# Mutating a nanobody against a Bacillaceae JAMM-motif protein

The target is the Bacillaceae proteasome lid subunit RPN8/RPN11, which contains a Jab1/MPN metalloenzyme (JAMM) motif.

Target sequence, possibly a single domain: MDNHLKTIYLPAYIEKKMIQHTRECLPYETCGLLSGTTNHITSIWELESEIKHRYRYFVSKEKVDKTMEAVESKREQVLAIYHSHPTAQPVPSKEDILHHPEPQICMLIVSLQAEPVVWQGYTIADGQYYHRPIVIV

Starting nanobody, numbered sequentially rather than by an antibody scheme: EVQLVESGGGLVQAGGSLRLFCAASGFTIRNFPMAWLRQAPGKRREWVALIFIDGSTLYADSVKDRFTISRDNAKNTVSLQMNSLKPEDTAIYFCARGDGFFFDLWGQGTQVTVSS

Here is the predicted structure of the unmutated complex.
């Protein structure tokens, strides 16, 4: 079974930090990285969108590259990229699917459309999205 | 070589107008979202305007109705028309290329100074 179909383990305290970050950026979209080893997330890296928009985000490539260097210095790898949907369900858009970097990296979408906040993890491959199991630990 | 070069900056009195230009080389601007951002002394860089591939535009609230982003595909340039300038508009203005979810190419910036 390919690595990009394996379960990802997400610590509860990181889940809470991720949700808090997306709430603090309302009403605009934001994003971040989740890193760790194998399939276990151990670190969160909050990013800032360069624009203020409810349906789109842009991040500086330079800031992402520097964050990737920090991930590598901890001897970790990026396991998931999260972003928020302030007013939409946690379902990938066509743009989300088109621009996702690799099938191994989970796409995690946090929906702030309603309370309670919900999120979903996805594998993106071959122009399609598939649910990816994420277990809170 | 792929680059963006801004021009048109300068000193202008409050209430005046200025037009910035961004010349692209090594790629065709038609195929990318393009943006203007600015950074005032001691402040974080902030987005000003964005033009998408389909020609639709977005503006920061602070510049809406005063600034206009436009694209000239024939000259491979993006411009920013800035009207009703305020001292708060004083900043270095940067042109940026969007690619996917990234701004991956930046110009060197051009200084705009608005005197009161």
């Amino acid at each position: 079974m390919d690595n990009h179909l394996k379960t990802i383990y997400l610590p509860a305290y990181i889940e809470k930090k991720m949700i808090q970050h997306t709430r603090e950026c309302l009403p605009y979209e934001t994003c971040g990285l989740l890193s760790g080893t194998t399939n276990h997330i151990t670190s969160i890296w909050e990013l800032e969108s360069e624009i203020k928009h409810r349906y789109r985000y842009f991040v500086s490539k330079e800031k992402v590259d520097k964050t990737m260097e920090a991930v590598e210095s901890k001897r970790e790898q990026v396991l998931a990229i999260y972003h928020s949907h302030p007013t939409a369900q946690p379902v990938p858009s066509k743009e989300d699917i088109l621009h996702h970097p690799e099938p191994q990296i989970c796409m995690l979408i946090v929906s702030l459309q309603a309370e309670p906040v919900v999120w979903q993890g996805y594998t993106i491959a071959d122009g399609q999205y598939y649910h990816r199991p994420i277990v809170i630990v | 070589e792929v680059q963006l070069v801004e021009s048109g900056g300068g000193l202008v009195q409050a209430g005046g107008s200025l037009r910035l230009f961004c010349a692209a080389s090594g790629f065709t601007i038609r195929n990318f979202p393009m943006a203007w951002l600015r950074q005032a002394p001691g402040k974080r860089r902030e987005w000003v305007a964005l033009i998408f591939i389909d020609g639709s535009t977005l503006y920061a609230d602070s510049v809406k109705d005063r600034f206009t982003i436009s694209r000239d595909n024939a000259k491979n340039t993006v411009s920013l028309q800035m009207n009703s300038l305020k001292p708060e508009d004083t900043a270095i203005y940067f042109c940026a290329r969007g690619d996917g979810f990234f701004f991956d190419l930046w110009g060197q910036g051009t200084q705009v100074t608005v005197s009161s």

All structures and all effects on binding are computed, not measured.

## 1. G100→V

Binder G100, in CDR3, hydrogen-bonds through its backbone to target R56. Compared with the starting nanobody, the valine variant is predicted to bind far worse. It has no reliable pose, which suggests that the loop needs glycine's small size or backbone freedom. The starting nanobody remains the working design.

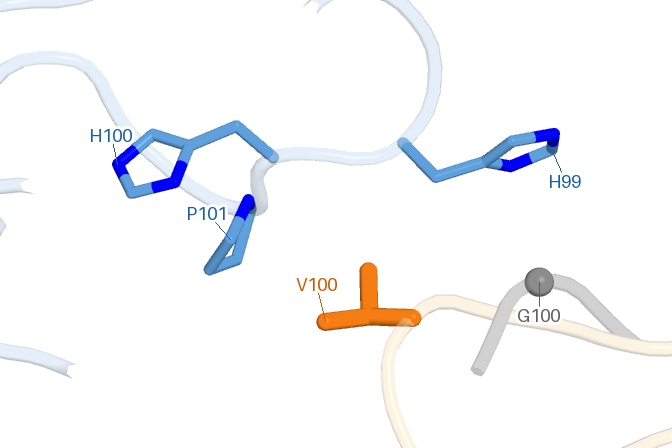
G100→V with target H99, H100 and P101, showing the old side chain in gray, the new one in orange and target residues in blue. In every panel, a dashed line is a polar contact in that particular model; some don't hold up in repeat predictions, and the text doesn't count them.

## 2. G98→P

Binder G98, also in CDR3, only grazes target F58. When proline is modeled here, the complex is strongly destabilized. No dependable placement emerges, perhaps because proline's ring restricts the backbone and distorts the loop. G98 stays.

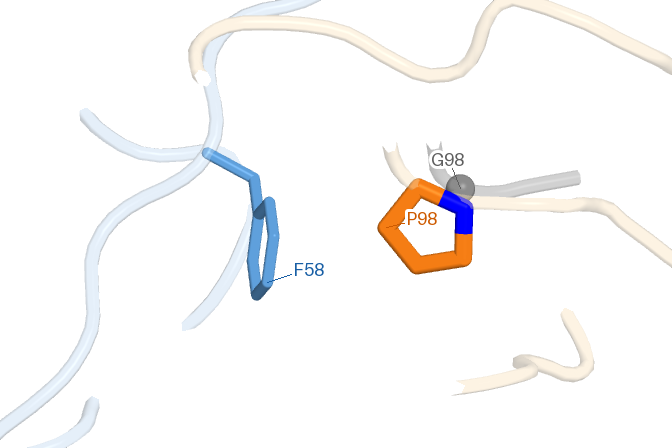
G98→P beside target F58.

## 3. L58→D

Binder L58, in CDR2, rests against target H53. With aspartate, predicted affinity is higher than that of the working design.

D58 keeps the packing and adds a hydrogen bond to H53. Elsewhere, binder W47 gains contact with target K52, while binder F52 loses contact with target F58. The likely benefit is that a carboxylate can pair with histidine's polar ring, which leucine can only lean on. L58→D enters the working design.

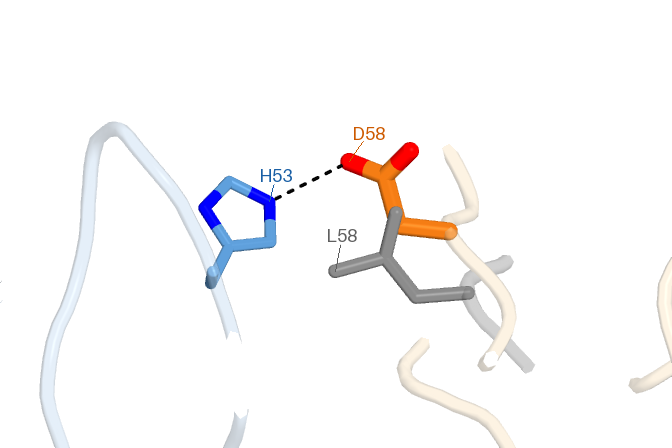
L58→D beside target H53.

## 4. F103→V

Binder F103, in CDR3, packs against target E50, I51 and F58, and its backbone hydrogen-bonds to that of target V59 and K61. Set against the working design, the valine variant has far worse computed binding.

V103 retains the backbone bonds and the E50 contact but no longer reaches I51 or F58. Backbone pairing alone appears insufficient without a side chain large enough to cover this hydrophobic patch. F103 stays.

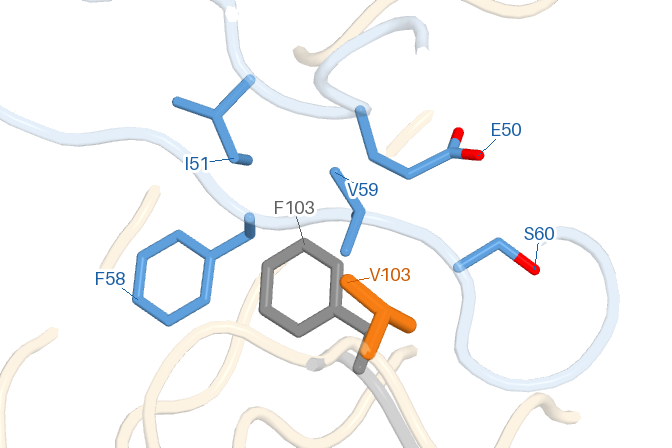
F103→V with target E50, I51, F58, V59 and S60.

## 5. L50→R

Binder L50, in CDR2, lies against target F58. Modeling arginine here greatly destabilizes the complex. The nanobody has no convincing pose, plausibly because a long, charged side chain suits this nonpolar contact poorly. The mutation is dropped.

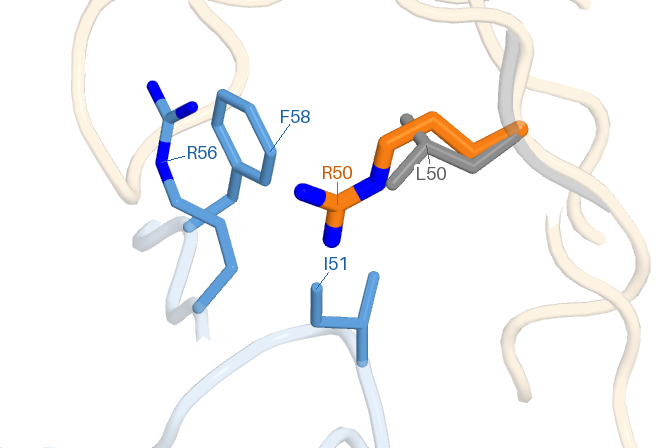
L50→R laid onto the earlier design's pose, with target I51, R56 and F58.

## 6. F103→K

Lysine replaces the binder ring that covers target E50, I51 and F58. Predicted affinity is far lower than for the working design, and the binding geometry is uncertain. Lysine could in principle pair with E50, but it probably cannot replace a broad hydrophobic face over I51 and F58. F103 is retained.

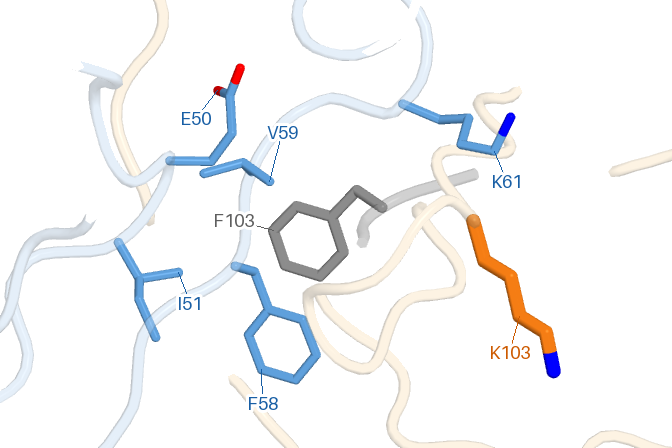
F103→K laid onto the earlier design's pose, with target E50, I51, F58, V59 and K61.

## 7. D104→G

Binder D104, in CDR3, sits against target K61. The glycine variant is computed to bind far worse than the working design.

G104 hardly reaches K61. Lost packing, the removal of a negative charge near the lysine and a looser backbone may all contribute. D104 stays.

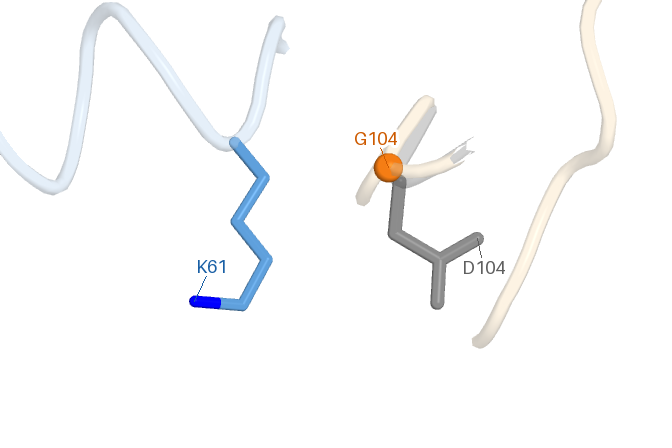
D104→G beside target K61.

## 8. F102→W

Binder F102, in CDR3, contacts target V59, K61 and V64. With tryptophan in its place, the modeled complex is much less stable.

W102 keeps K61 and V64 but loses V59. That small contact change need not be the cause, as the larger ring may simply fit poorly against the target helix carrying K61 and V64. The mutation is not kept.

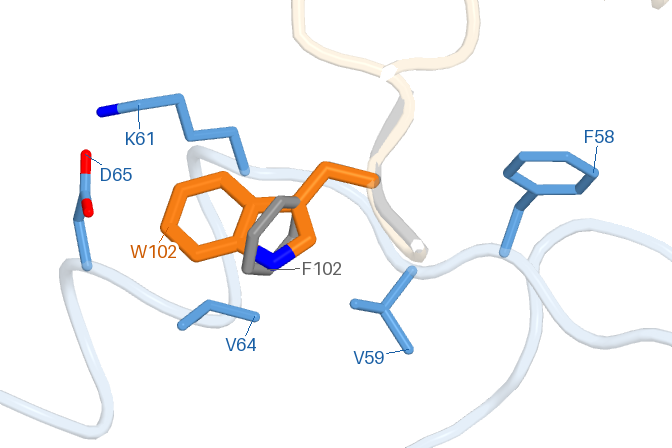
F102→W with target F58, V59, K61, V64 and D65.

## 9. G100→L

Leucine replaces the binder glycine whose backbone bonds to target R56. Expected affinity falls far below that of the working design. As with valine, there is no trustworthy pose, so the difficulty seems to extend beyond valine's branching next to the backbone. G100 stays.

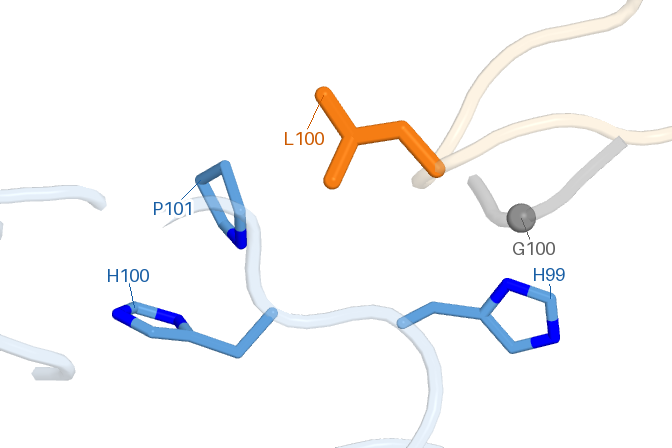
G100→L with target H99, H100 and P101.

## 10. D104→H

Binder D104, which leans on target K61, becomes histidine. Against the working design, predicted binding is far worse. The variant cannot be placed reliably. Both histidine and glycine remove the negative charge, consistent with a preference for an acid near K61, although the working design shows no salt bridge there. D104 is retained.

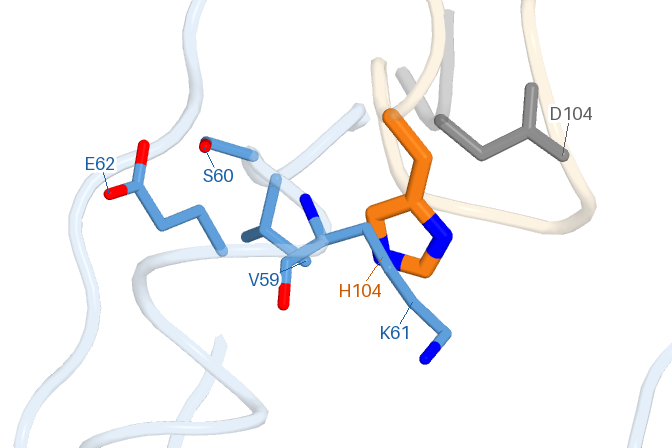
D104→H laid onto the earlier design's pose, with target V59, S60, K61 and E62.

## 11. L50→I

Binder L50, in contact with target F58, becomes its isomer isoleucine. When this is modeled, the stability of the complex is essentially unaffected.

I50 still meets F58, so a similarly sized aliphatic group seems to serve as well. Binder F52 regains contact with target F58, and binder G100 loses its backbone bond to target R56, suggesting that this bond is dispensable. With no clear gain, the working design keeps L50.

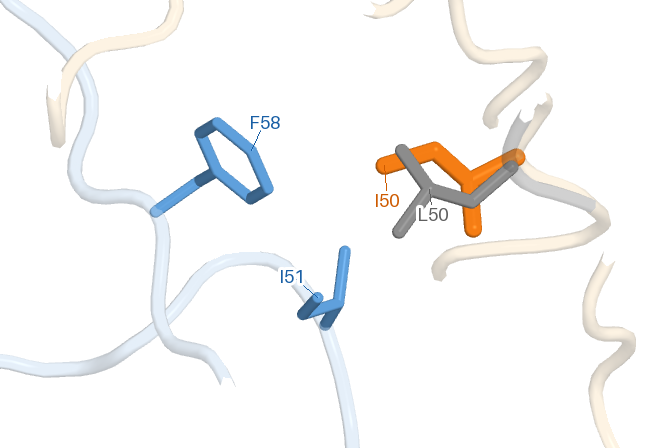
L50→I with target I51 and F58.

## 12. F102→H

Histidine replaces binder F102, which touches target V59, K61 and V64. Computed affinity is far lower than for the working design. No reliable pose is found. A polar ring is probably a poor match for a surface made of valines and lysine's hydrocarbon stem. The mutation is dropped.

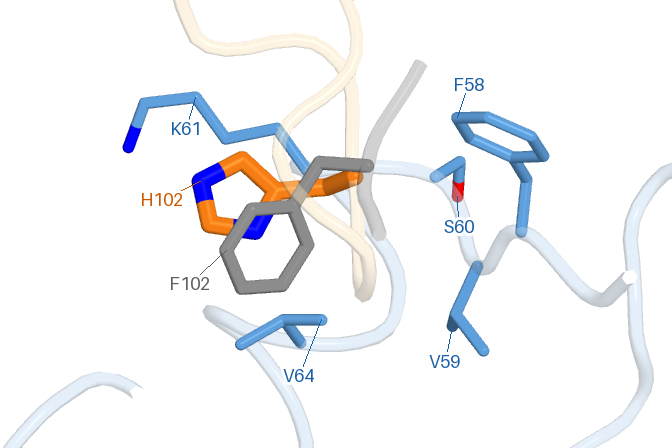
F102→H with target F58, V59, S60, K61 and V64.

## 13. G100→Y

Binder G100, with its backbone bond to target R56, becomes tyrosine. This variant is predicted to bind far worse than the working design.

Y100 reaches target H99, but the R56 bond disappears and binder F102 loses contact with target V59. Together with the valine and leucine results, this suggests that a bulky side chain here disturbs how CDR3 sits, even when it finds a contact of its own. G100 stays.

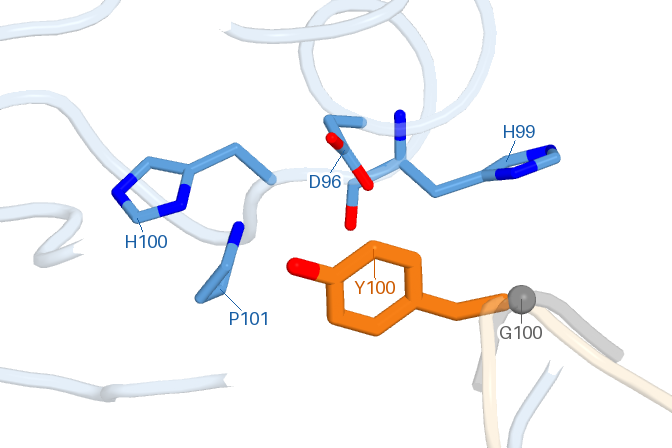
G100→Y with target D96, H99, H100 and P101.

## 14. L50→F

Phenylalanine replaces binder L50 next to target F58. In the model, the complex is greatly destabilized and has no well-defined arrangement. Since isoleucine is tolerated, hydrophobicity alone seems insufficient, and a rigid aromatic ring may be too big for the space. L50 is retained.

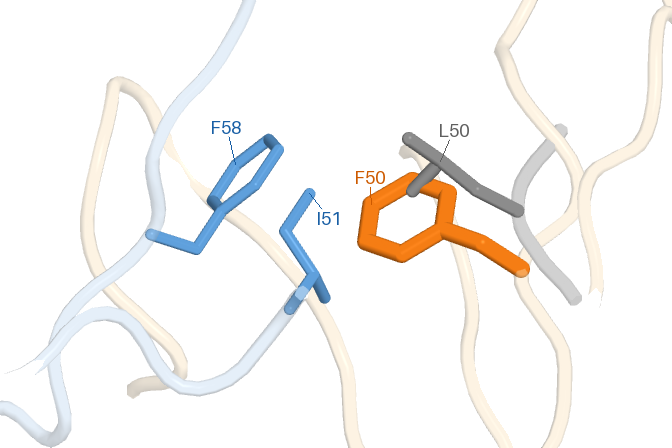
L50→F with target I51 and F58.

## 15. L50→S

Binder L50, which packs against target F58, becomes serine. Predicted affinity is lower than for the working design.

S50 loses F58 and only brushes target I51, and the bond from binder G100 to target R56 is gone. Isoleucine loses that bond too without penalty, so the missing hydrophobic packing is the likelier cause. The cost is smaller than with arginine or phenylalanine, but L50 stays.

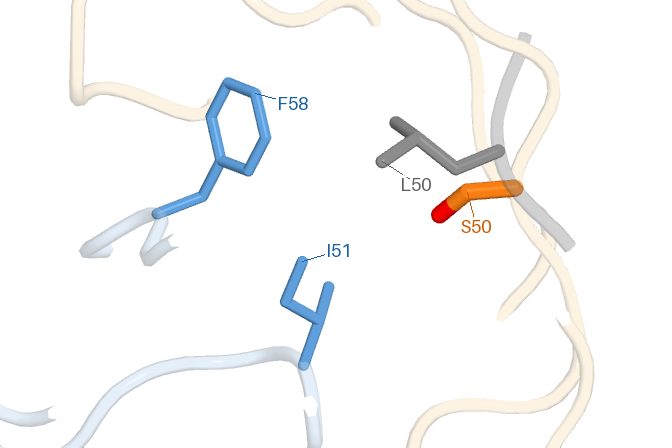
L50→S with target I51 and F58.

## 16. F102→L

Leucine replaces binder F102 against target V59, K61 and V64. Compared with the working design, this variant has better predicted binding.

L102 keeps K61 and V64 and gives up V59, while binder framework residue W106 gains contact with target S60. A smaller, fully nonpolar side chain may let this stretch of the binder settle more comfortably. F102→L joins L58→D in the working design.

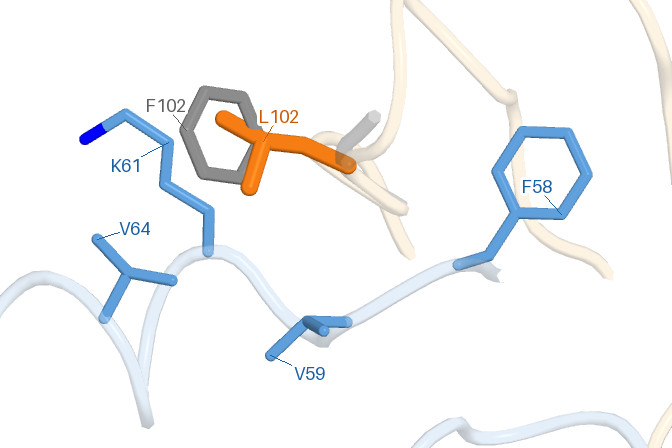
F102→L with target F58, V59, K61 and V64.

## 17. L102→Y

Binder L102, now touching target K61 and V64, becomes tyrosine. The modeled complex is strongly destabilized relative to the working design.

Y102 recovers target V59, but binder W106 loses target S60. Touching V59 evidently does not decide the outcome. Every aromatic residue tried here fares worse than leucine, which points to a preference for a compact aliphatic shape. L102 stays.

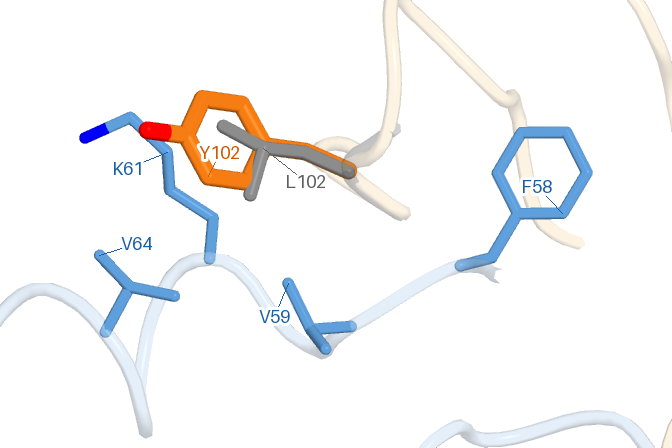
L102→Y with target F58, V59, K61 and V64.

## 18. F101→S

Binder F101, in CDR3, packs against target Y57, D96 and H99 and pairs backbone to backbone with target V59. With serine, expected affinity is lower than for the working design.

S101 preserves the backbone bond and the Y57 contact but loses D96 and H99. Binder L37 gains contact with target E50, apparently too little to compensate. The phenyl ring probably matters because it spans the gap from the Y57 loop to the helix bearing D96 and H99. F101 stays.

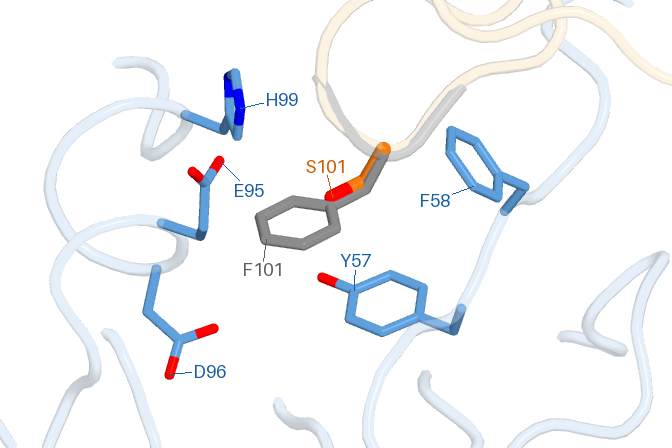
F101→S with target Y57, F58, E95, D96 and H99.

## The resulting design

The best design carries L58→D and F102→L. It is predicted to bind far better than the starting nanobody, and its interface is modeled with confidence.

Final sequence: EVQLVESGGGLVQAGGSLRLFCAASGFTIRNFPMAWLRQAPGKRREWVALIFIDGSTDYADSVKDRFTISRDNAKNTVSLQMNSLKPEDTAIYFCARGDGFLFDLWGQGTQVTVSS

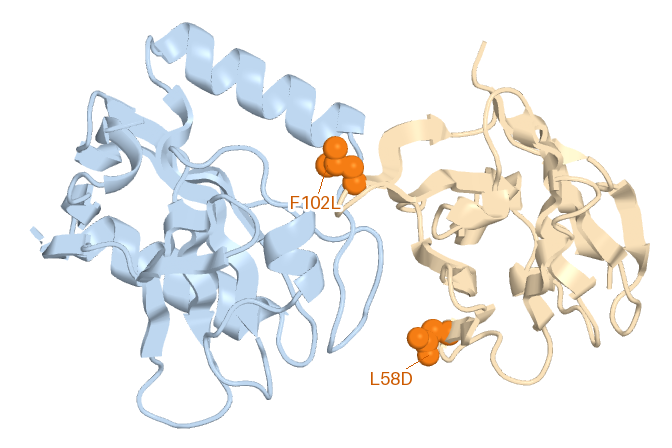
The whole final complex, with the target in pale blue, the binder in pale orange and the side chains from L58→D and F102→L as orange spheres.

## What this target wants from a binder

The predictions favor a CDR3 that pairs its backbone with target V59 and K61 and covers the surrounding surface with well-fitted nonpolar side chains. Binder F101 reaches target Y57, D96 and H99, while binder F103 covers target E50, I51 and F58. Shrinking either ring weakens predicted binding even when the backbone bonds survive. Between them, position 102 does best as leucine against target K61 and V64, ahead of every aromatic residue tried.

In CDR2, the predictions favor leucine or isoleucine at binder position 50, against target F58, and aspartate at binder position 58, hydrogen-bonded to target H53. Binder R44 and R45 form salt bridges with target E48 and E50, respectively, and binder P33, W47 and W106 add packing, but no mutation tests these positions.

The models argue against replacing binder G98 with proline, adding bulk at G100, or removing the aspartate at 104 beside target K61. They also disfavor positive charge at binder positions 50 and 103, and either an aromatic ring or a small polar group at 50.